# Mutating a minibinder against ClpS

Target, the ATP-dependent Clp protease adapter protein ClpS from Alkalispirochaeta: MGRTESPDRAVDRAIRELVQEPKRYRVILHNDNYTTMDFVVEVLRLVFHKSPVESHAIMMKIHKTGQGIVGVYSYDIAATRAARTRSLAKEGGYPLKCTIEEVS

Starting design, a 94-residue minibinder: MTLEELRRFLEEKAEKGEPLNFREFEEVLEVVAELVGDEELAERLALEAVFSLYEYGLSEEAEDFGVDVSAVDPEDPGSGAKLMLLILERLEAR

Structure prediction before any mutation:
């Protein structure tokens, strides 16, 4: 026989379950052999507003591990920044791949 | 890649003003790491050479090796390659 919950606690639980925290999305850049390192740093600085030091660190992680998490944002921001990145890569003639995925 | 092949490669990059891609950086890094015997130091040196002082800020590692960074125009598209060539000269002369 399970515990019975007080009416006030049951209401509080129901309210918390109706109010969900916003979903978060990580933006990921993927390694390839043809995109220049300069371009990756430029994207990180201009689109994702990373400092020069952080931009180089993320760029090196992409190189060393095959991909790098750029940041975690709301869906609208993640989608907008990913689209901007893909557009810049297309304009520059680079195969740079940018994806987003739900954190939870 | 041999050191002589790397030097010619960087001279060509400097002349053309072309940035390095990930594959080319890996080749530079491998040669520099062999010369200094320290992969972390080699990465810092190679990154400074790839992105020049203008893009990355002041380079204390290159100056610690006695490289005159003022001899390289930071607005030159070939500045990273030129800086790396200067670093290589100091490493060879050690």
């Amino acid at each position: 026989m399970g515990r019975t919950e007080s009416p006030d606690r049951a209401v509080d639980r129901a309210i918390r379950e109706l109010v969900q925290e916003p979903k978060r999305y990580r933006v990921i850049l993927h390694n390839d052999n043809y995109t220049t390192m300069d371009f990756v740093v430029e994207v990180l600085r201009l689109v994702f507003h990373k400092s020069p030091v952080e931009s180089h660190a993320i760029m090196m992680k992409i190189h060393k591990t095959g991909q790098g998490i750029v940041g975690v944002y709301s869906y609208d921001i993640a989608a907008t920044r990913a689209a901007r990145t893909r557009s810049l890569a297309k304009e520059g003639g680079y195969p740079l791949k940018c994806t987003i995925e739900e954190v939870s | 890649m041999t050191l002589e092949e790397l030097r010619r490669f960087l001279e060509e990059k400097a002349e053309k003003g072309e940035p390095l891609n990930f594959r080319e950086f890996e080749e530079v890094l491998e040669v520099v790491a062999e010369l200094v015997g320290d992969e972390e130091l080699a990465e810092r040196l190679a990154l400074e050479a790839v992105f020049s002082l203008y893009e990355y800020g002041l380079s204390e590692e290159a100056e610690d090796f006695g490289v005159d960074v003022s001899a390289v125009d930071p607005e030159d598209p070939g500045s990273g390659a030129k800086l790396m060539l200067l670093i290589l000269e100091r490493l060879e002369a050690r």

The site on ClpS comprised a polar loop, N31 to T36, and a helical surface bearing hydrophobic M37, V40, V41, M59 and M60, along with H56, H63 and charged D38, R45 and K64. The binder met it with helices 2 and 3 and the loop preceding helix 2.

Every structure and binding effect here was computed by a predictive model, and none was measured. Each step mutated the template, meaning the best binder so far.

## Step 1: N21I/E43R

In the starting binder, loop residue N21 touched target Y34, while E43 on helix 3 lay against target M60 and formed a salt bridge with K64. The result was a large predicted loss. The variant could not be placed reliably, but arginine may have repelled target K64.

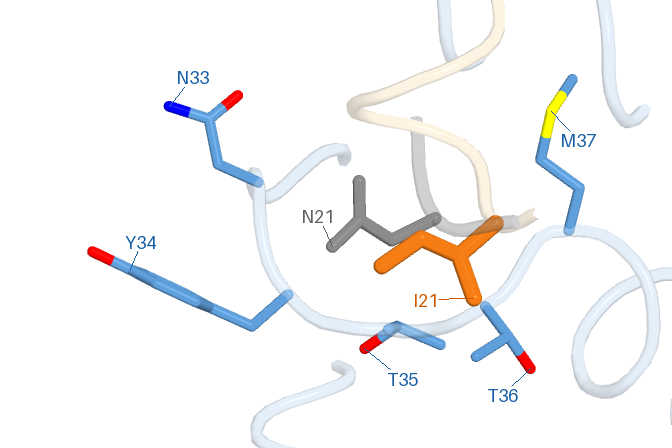
N21I overlaid on the template's pose, with the old side chain gray, the new one orange and target N33 to M37 blue. Each close-up shows one of several predicted models, with close polar atoms joined by dashes; the text counts only contacts that most of the models share.

## Step 2: L20I/E26N

Binder L20 shared a backbone hydrogen bond with target M37, and E26 on helix 2 hydrogen-bonded to target H63. The variant was predicted to bind worse. Its position was uncertain; the shorter asparagine perhaps failed to reach the histidine.

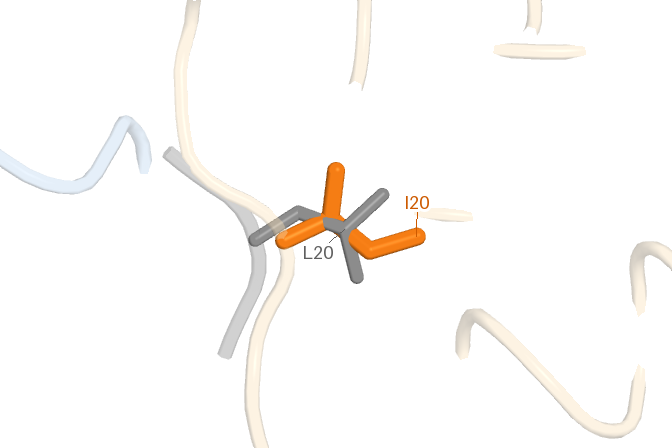
L20I, with no target residue near enough to draw.

## Step 3: P19H/N21W

The binder's loop rested P19 on target T36 and N21 on target Y34. Replacing both was expected to hurt greatly. No dependable complex emerged, possibly because bulky rings fitted poorly where the loops met.

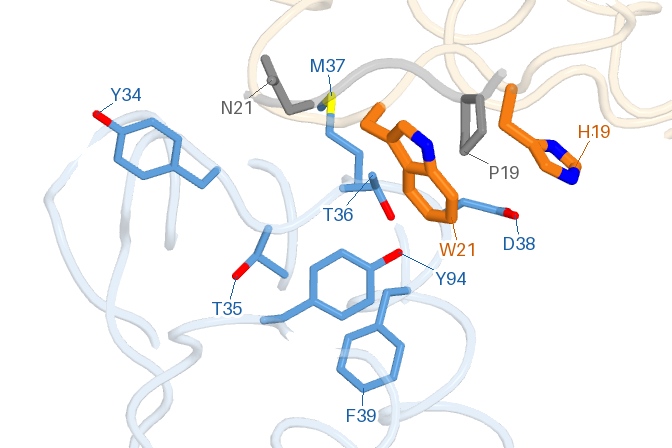
P19H/N21W overlaid on the template's pose, beside target Y34 to F39.

## Step 4: N21Q/F51T

Binder N21 touched target Y34, and F51 on helix 3 covered target M37, D38, V41, H56 and M59. This pair was far inferior by the score. Its placement was unresolved, though small, polar threonine would probably cover that patch poorly.

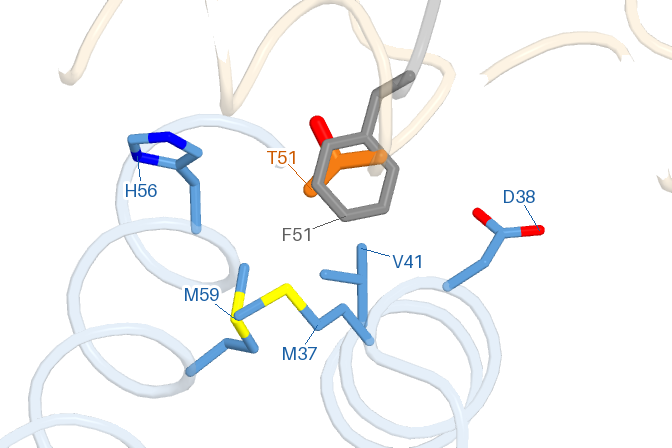
F51T with target M37, D38, V41, H56 and M59.

## Step 5: L20F/Y54R

Binder L20 bonded to the backbone of target M37, whereas Y54 on helix 3 had no consistent partner. Together the mutations gave a large predicted gain, and both entered the template.

F20 kept the backbone bond, and R54 formed a salt bridge with target D38. Binder R23 and Y56 gained hydrogen bonds to the target backbone at N33 and P52 respectively, and binder L47 reached target H56. Charge pairing is a plausible explanation, although neither mutation was tested alone.

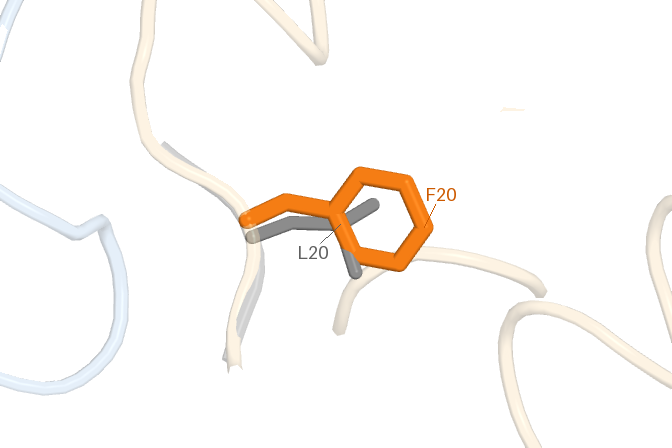
L20F, with no target residue within drawing range.

## Step 6: L47W/E61D

On the new template, L47 in helix 3 touched target H56 and M60, while E61 in helix 4 made no lasting contact. A predicted loss followed. W47 reached target M37, M59 and M60, but binder F22 and R23 lost their backbone bonds to the target loop as N21 gained one. The larger ring may have shifted the binder.

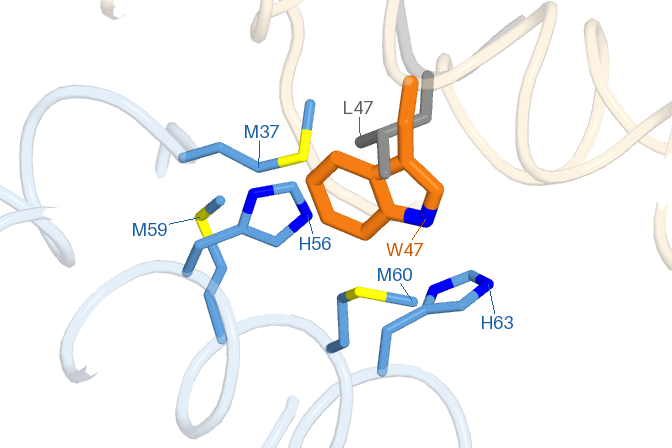
L47W among target M37, H56, M59, M60 and H63.

## Step 7: N21I/Y56H

Binder N21 lay along target N33, Y34 and T36, and binder Y56 bonded to the backbone of target P52. Predicted binding was much worse. I21 no longer touched target N33, the new histidine found no stable partner, and binder F22 and R23 lost their backbone bonds. Disrupted hydrogen bonding probably contributed.

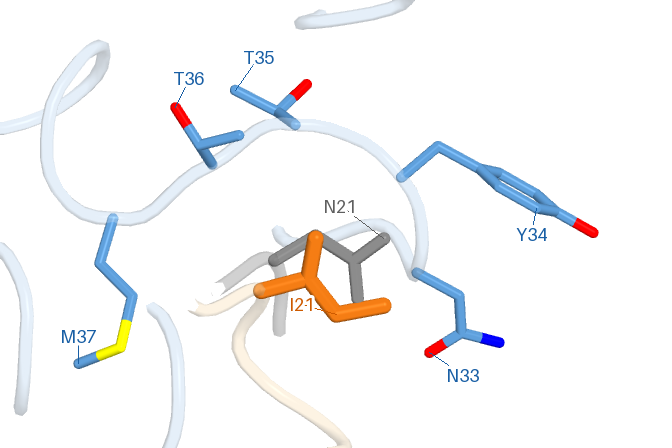
N21I beside target N33 to M37.

## Step 8: F22L/Y56H

Binder F22, on helix 2, nestled among target M37, V40, M59 and H63, its backbone bonded to T35; binder Y56 held target P52. The mutations were expected to hurt badly. No trustworthy arrangement was found, but leucine may have underfilled the ring's space.

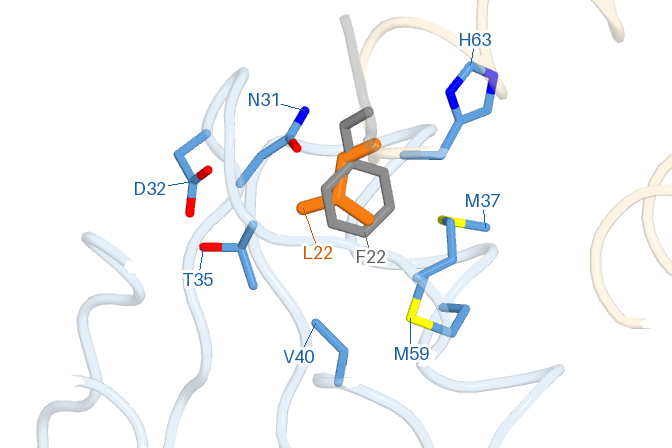
F22L with target T35, M37, V40, M59 and H63.

## Step 9: N21Y/F25R

Binder N21 adjoined the target loop, and F25 on helix 2 contacted target M37, M60 and H63. By the score, the variant was greatly inferior. Its contacts were uncertain, though burying arginine's charge against methionines would likely be costly.

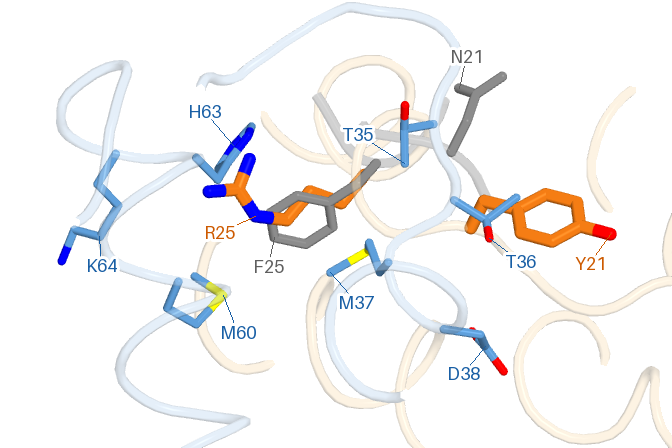
N21Y/F25R overlaid on the template's pose, near target T36, M37, M60 and H63.

## Step 10: F22K/F51I

Binder F22 and F51 both pressed against target M37 and M59. Exchanging them brought a large predicted loss. The binder had no convincing placement, perhaps because charged lysine and branched isoleucine were poor substitutes for flat, nonpolar rings.

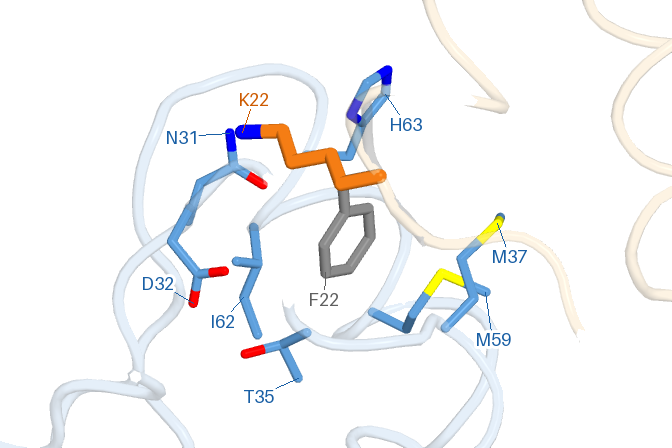
F22K overlaid on the template's pose, near target N31, M37, M59 and H63.

## Step 11: F22S/F51M

Besides those methionines, binder F22 touched target V40 and H63, and F51 touched target D38, V41 and H56. This variant was predicted to bind far worse. S22 hydrogen-bonded to target N31 and H63 but abandoned the hydrophobic contacts, while M51 kept its predecessor's partners. That suggests serine was the costlier change.

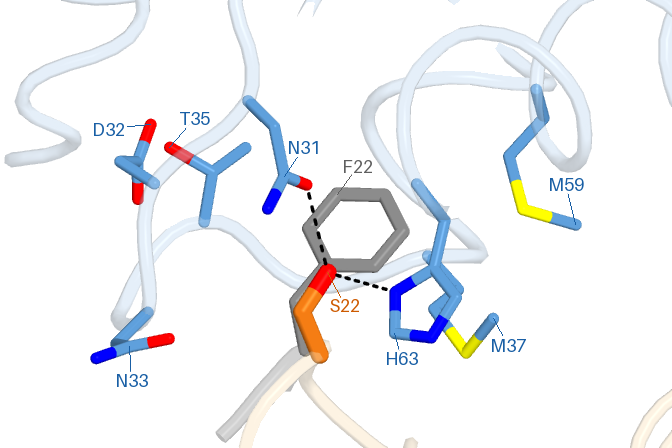
F22S with target N31, M37, M59 and H63.

## Step 12: R23N/Y56T

Binder R23 and Y56 bonded to the target backbone at N33 and P52. The pair was inferior by the score. N23 preserved its bond, as expected for a main-chain interaction, but T56 lost contact, probably being too short. Binder L47 and V50 also lost packing, although E55 gained a hydrogen bond to target H56.

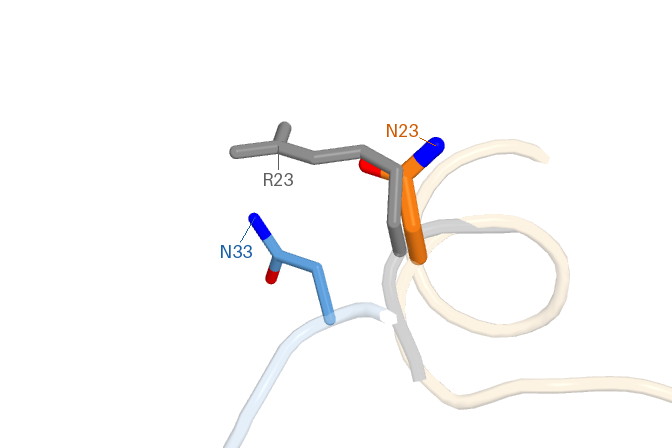
R23N beside target N33.

## Step 13: N21H/E43M

Binder N21 touched target N33, Y34 and T36, and E43 paired with target K64. The predicted loss was large. H21 left target N33 and bonded to the Y34 backbone, while M43 leaned on target M60. These contacts may not have compensated for the missing salt bridge.

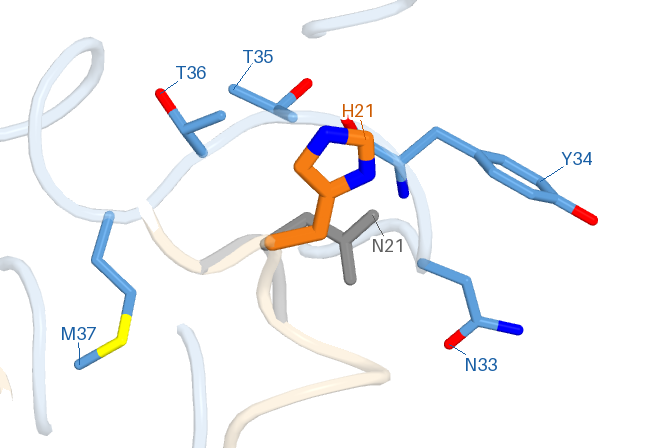
N21H alongside target N33 to M37.

## Step 14: F25V/F51N

Binder F25 and F51 shared target M37 and between them covered target M59 and M60. These substitutions were expected to hurt severely. The binding geometry was unclear, but smaller side chains, one of them polar, presumably left the methionines exposed.

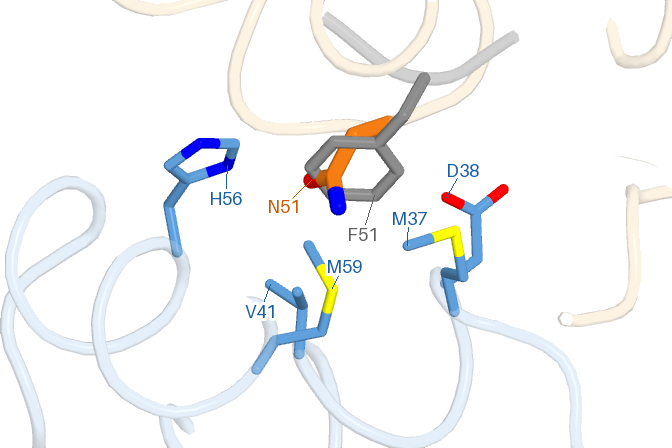
F51N with target M37, D38, V41, H56 and M59.

## Step 15: L47W/F51M

Binder L47 touched target H56 and M60; one helical turn away, F51 spanned target M37, D38, V41, H56 and M59. The combination was far superior by the score and became the template.

W47 covered target M37, H56, M59 and M60, while M51 kept only M37, D38 and V41. Binder N21 bonded to the target N33 backbone, and F22 gained target N31 and I62 while losing V40 and its T35 bond. Each mutation had appeared in a losing pair, so they may be complementary, with flexible methionine making room for tryptophan.

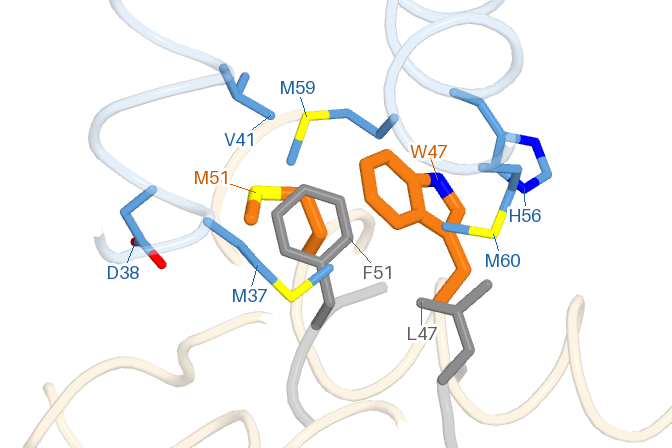
L47W/F51M against target M37, D38, V41, H56, M59 and M60.

## Step 16: F25Y/M51F

In this template, F25 touched target M37, M60 and H63, and M51 touched target M37, D38 and V41. Binding was predicted to be much worse. Y25 lost target H63, and F51 lay on target V41, H56 and M59, leaving M37. Crowding between binder F51 and W47 would also fit step 6, though the added hydroxyl could share the blame.

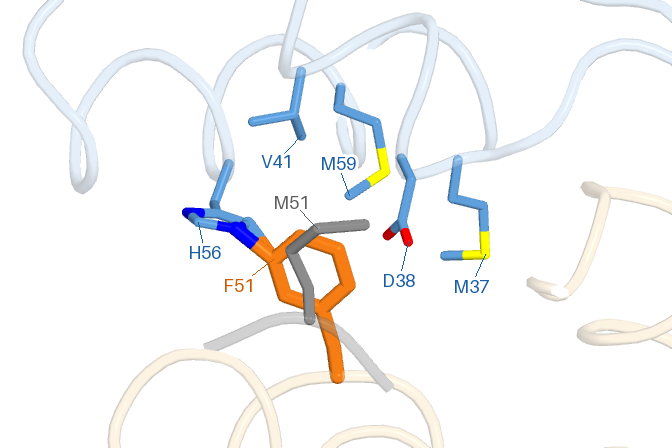
M51F with target M37, D38, V41, H56 and M59.

## Step 17: N21I/F22E

Binder N21 bonded to target N33, and F22 sat among target N31, M37, M59, I62 and H63. A large predicted loss resulted. No reliable structure explained it, but isoleucine's side chain cannot hydrogen-bond, and glutamate is costly to bury.

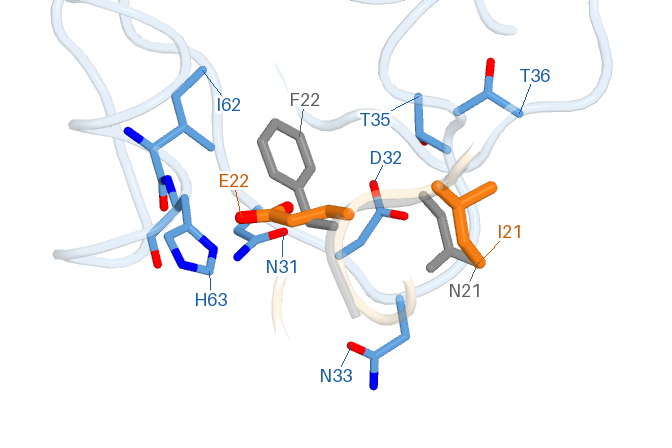
N21I/F22E overlaid on the template's pose, near target N31, N33, I62 and H63.

## Step 18: F22I/F25V

Binder F22 and F25 both contacted target M37 and H63. The variant was far inferior by the score. Its placement remained doubtful; hydrophobicity without the rings' size and shape was perhaps insufficient.

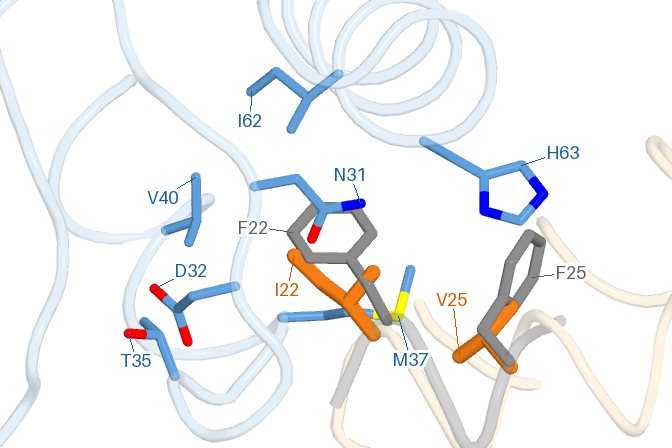
F22I/F25V overlaid on the template's pose, near target M37, V40, I62 and H63.

## The final design

The best design came from step 15, carried L20F/L47W/F51M/Y54R and was predicted to bind far better than the start, with a confidently modelled interface.

Final sequence: MTLEELRRFLEEKAEKGEPFNFREFEEVLEVVAELVGDEELAERLAWEAVMSLREYGLSEEAEDFGVDVSAVDPEDPGSGAKLMLLILERLEAR

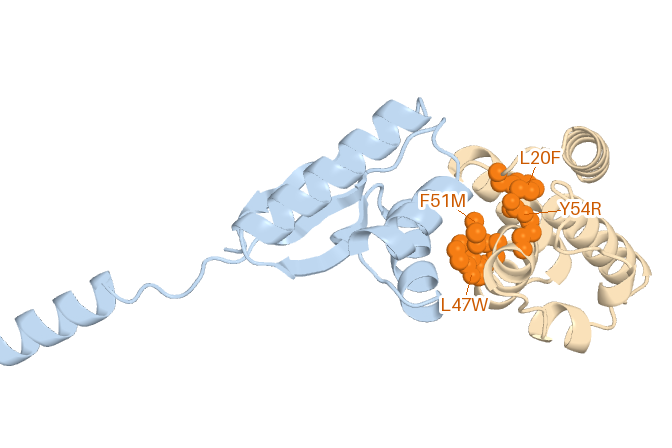
The final complex, with the target pale blue, the binder pale orange and side chains changed from the start as orange spheres.

## What ClpS wants from a binder

Because mutations came in pairs, preferences at single positions are inferences. The predictions favor broad hydrophobic cover over target M37, M59 and M60, supplied by binder F22, F25 and W47, with flexible M51 alongside. Around that core, they favor complementary charges: binder R54 opposite target D38, and binder E43 opposite target K64. They also favor hydrogen bonds from binder N21, E26 and the F20 backbone to target N33, H63 and M37 respectively, with binder Y56 reaching target P52.

The predictions argue against small or charged residues at binder positions 22 and 25, small polar ones at 51, replacing N21 or Y56, and placing F51 beside W47.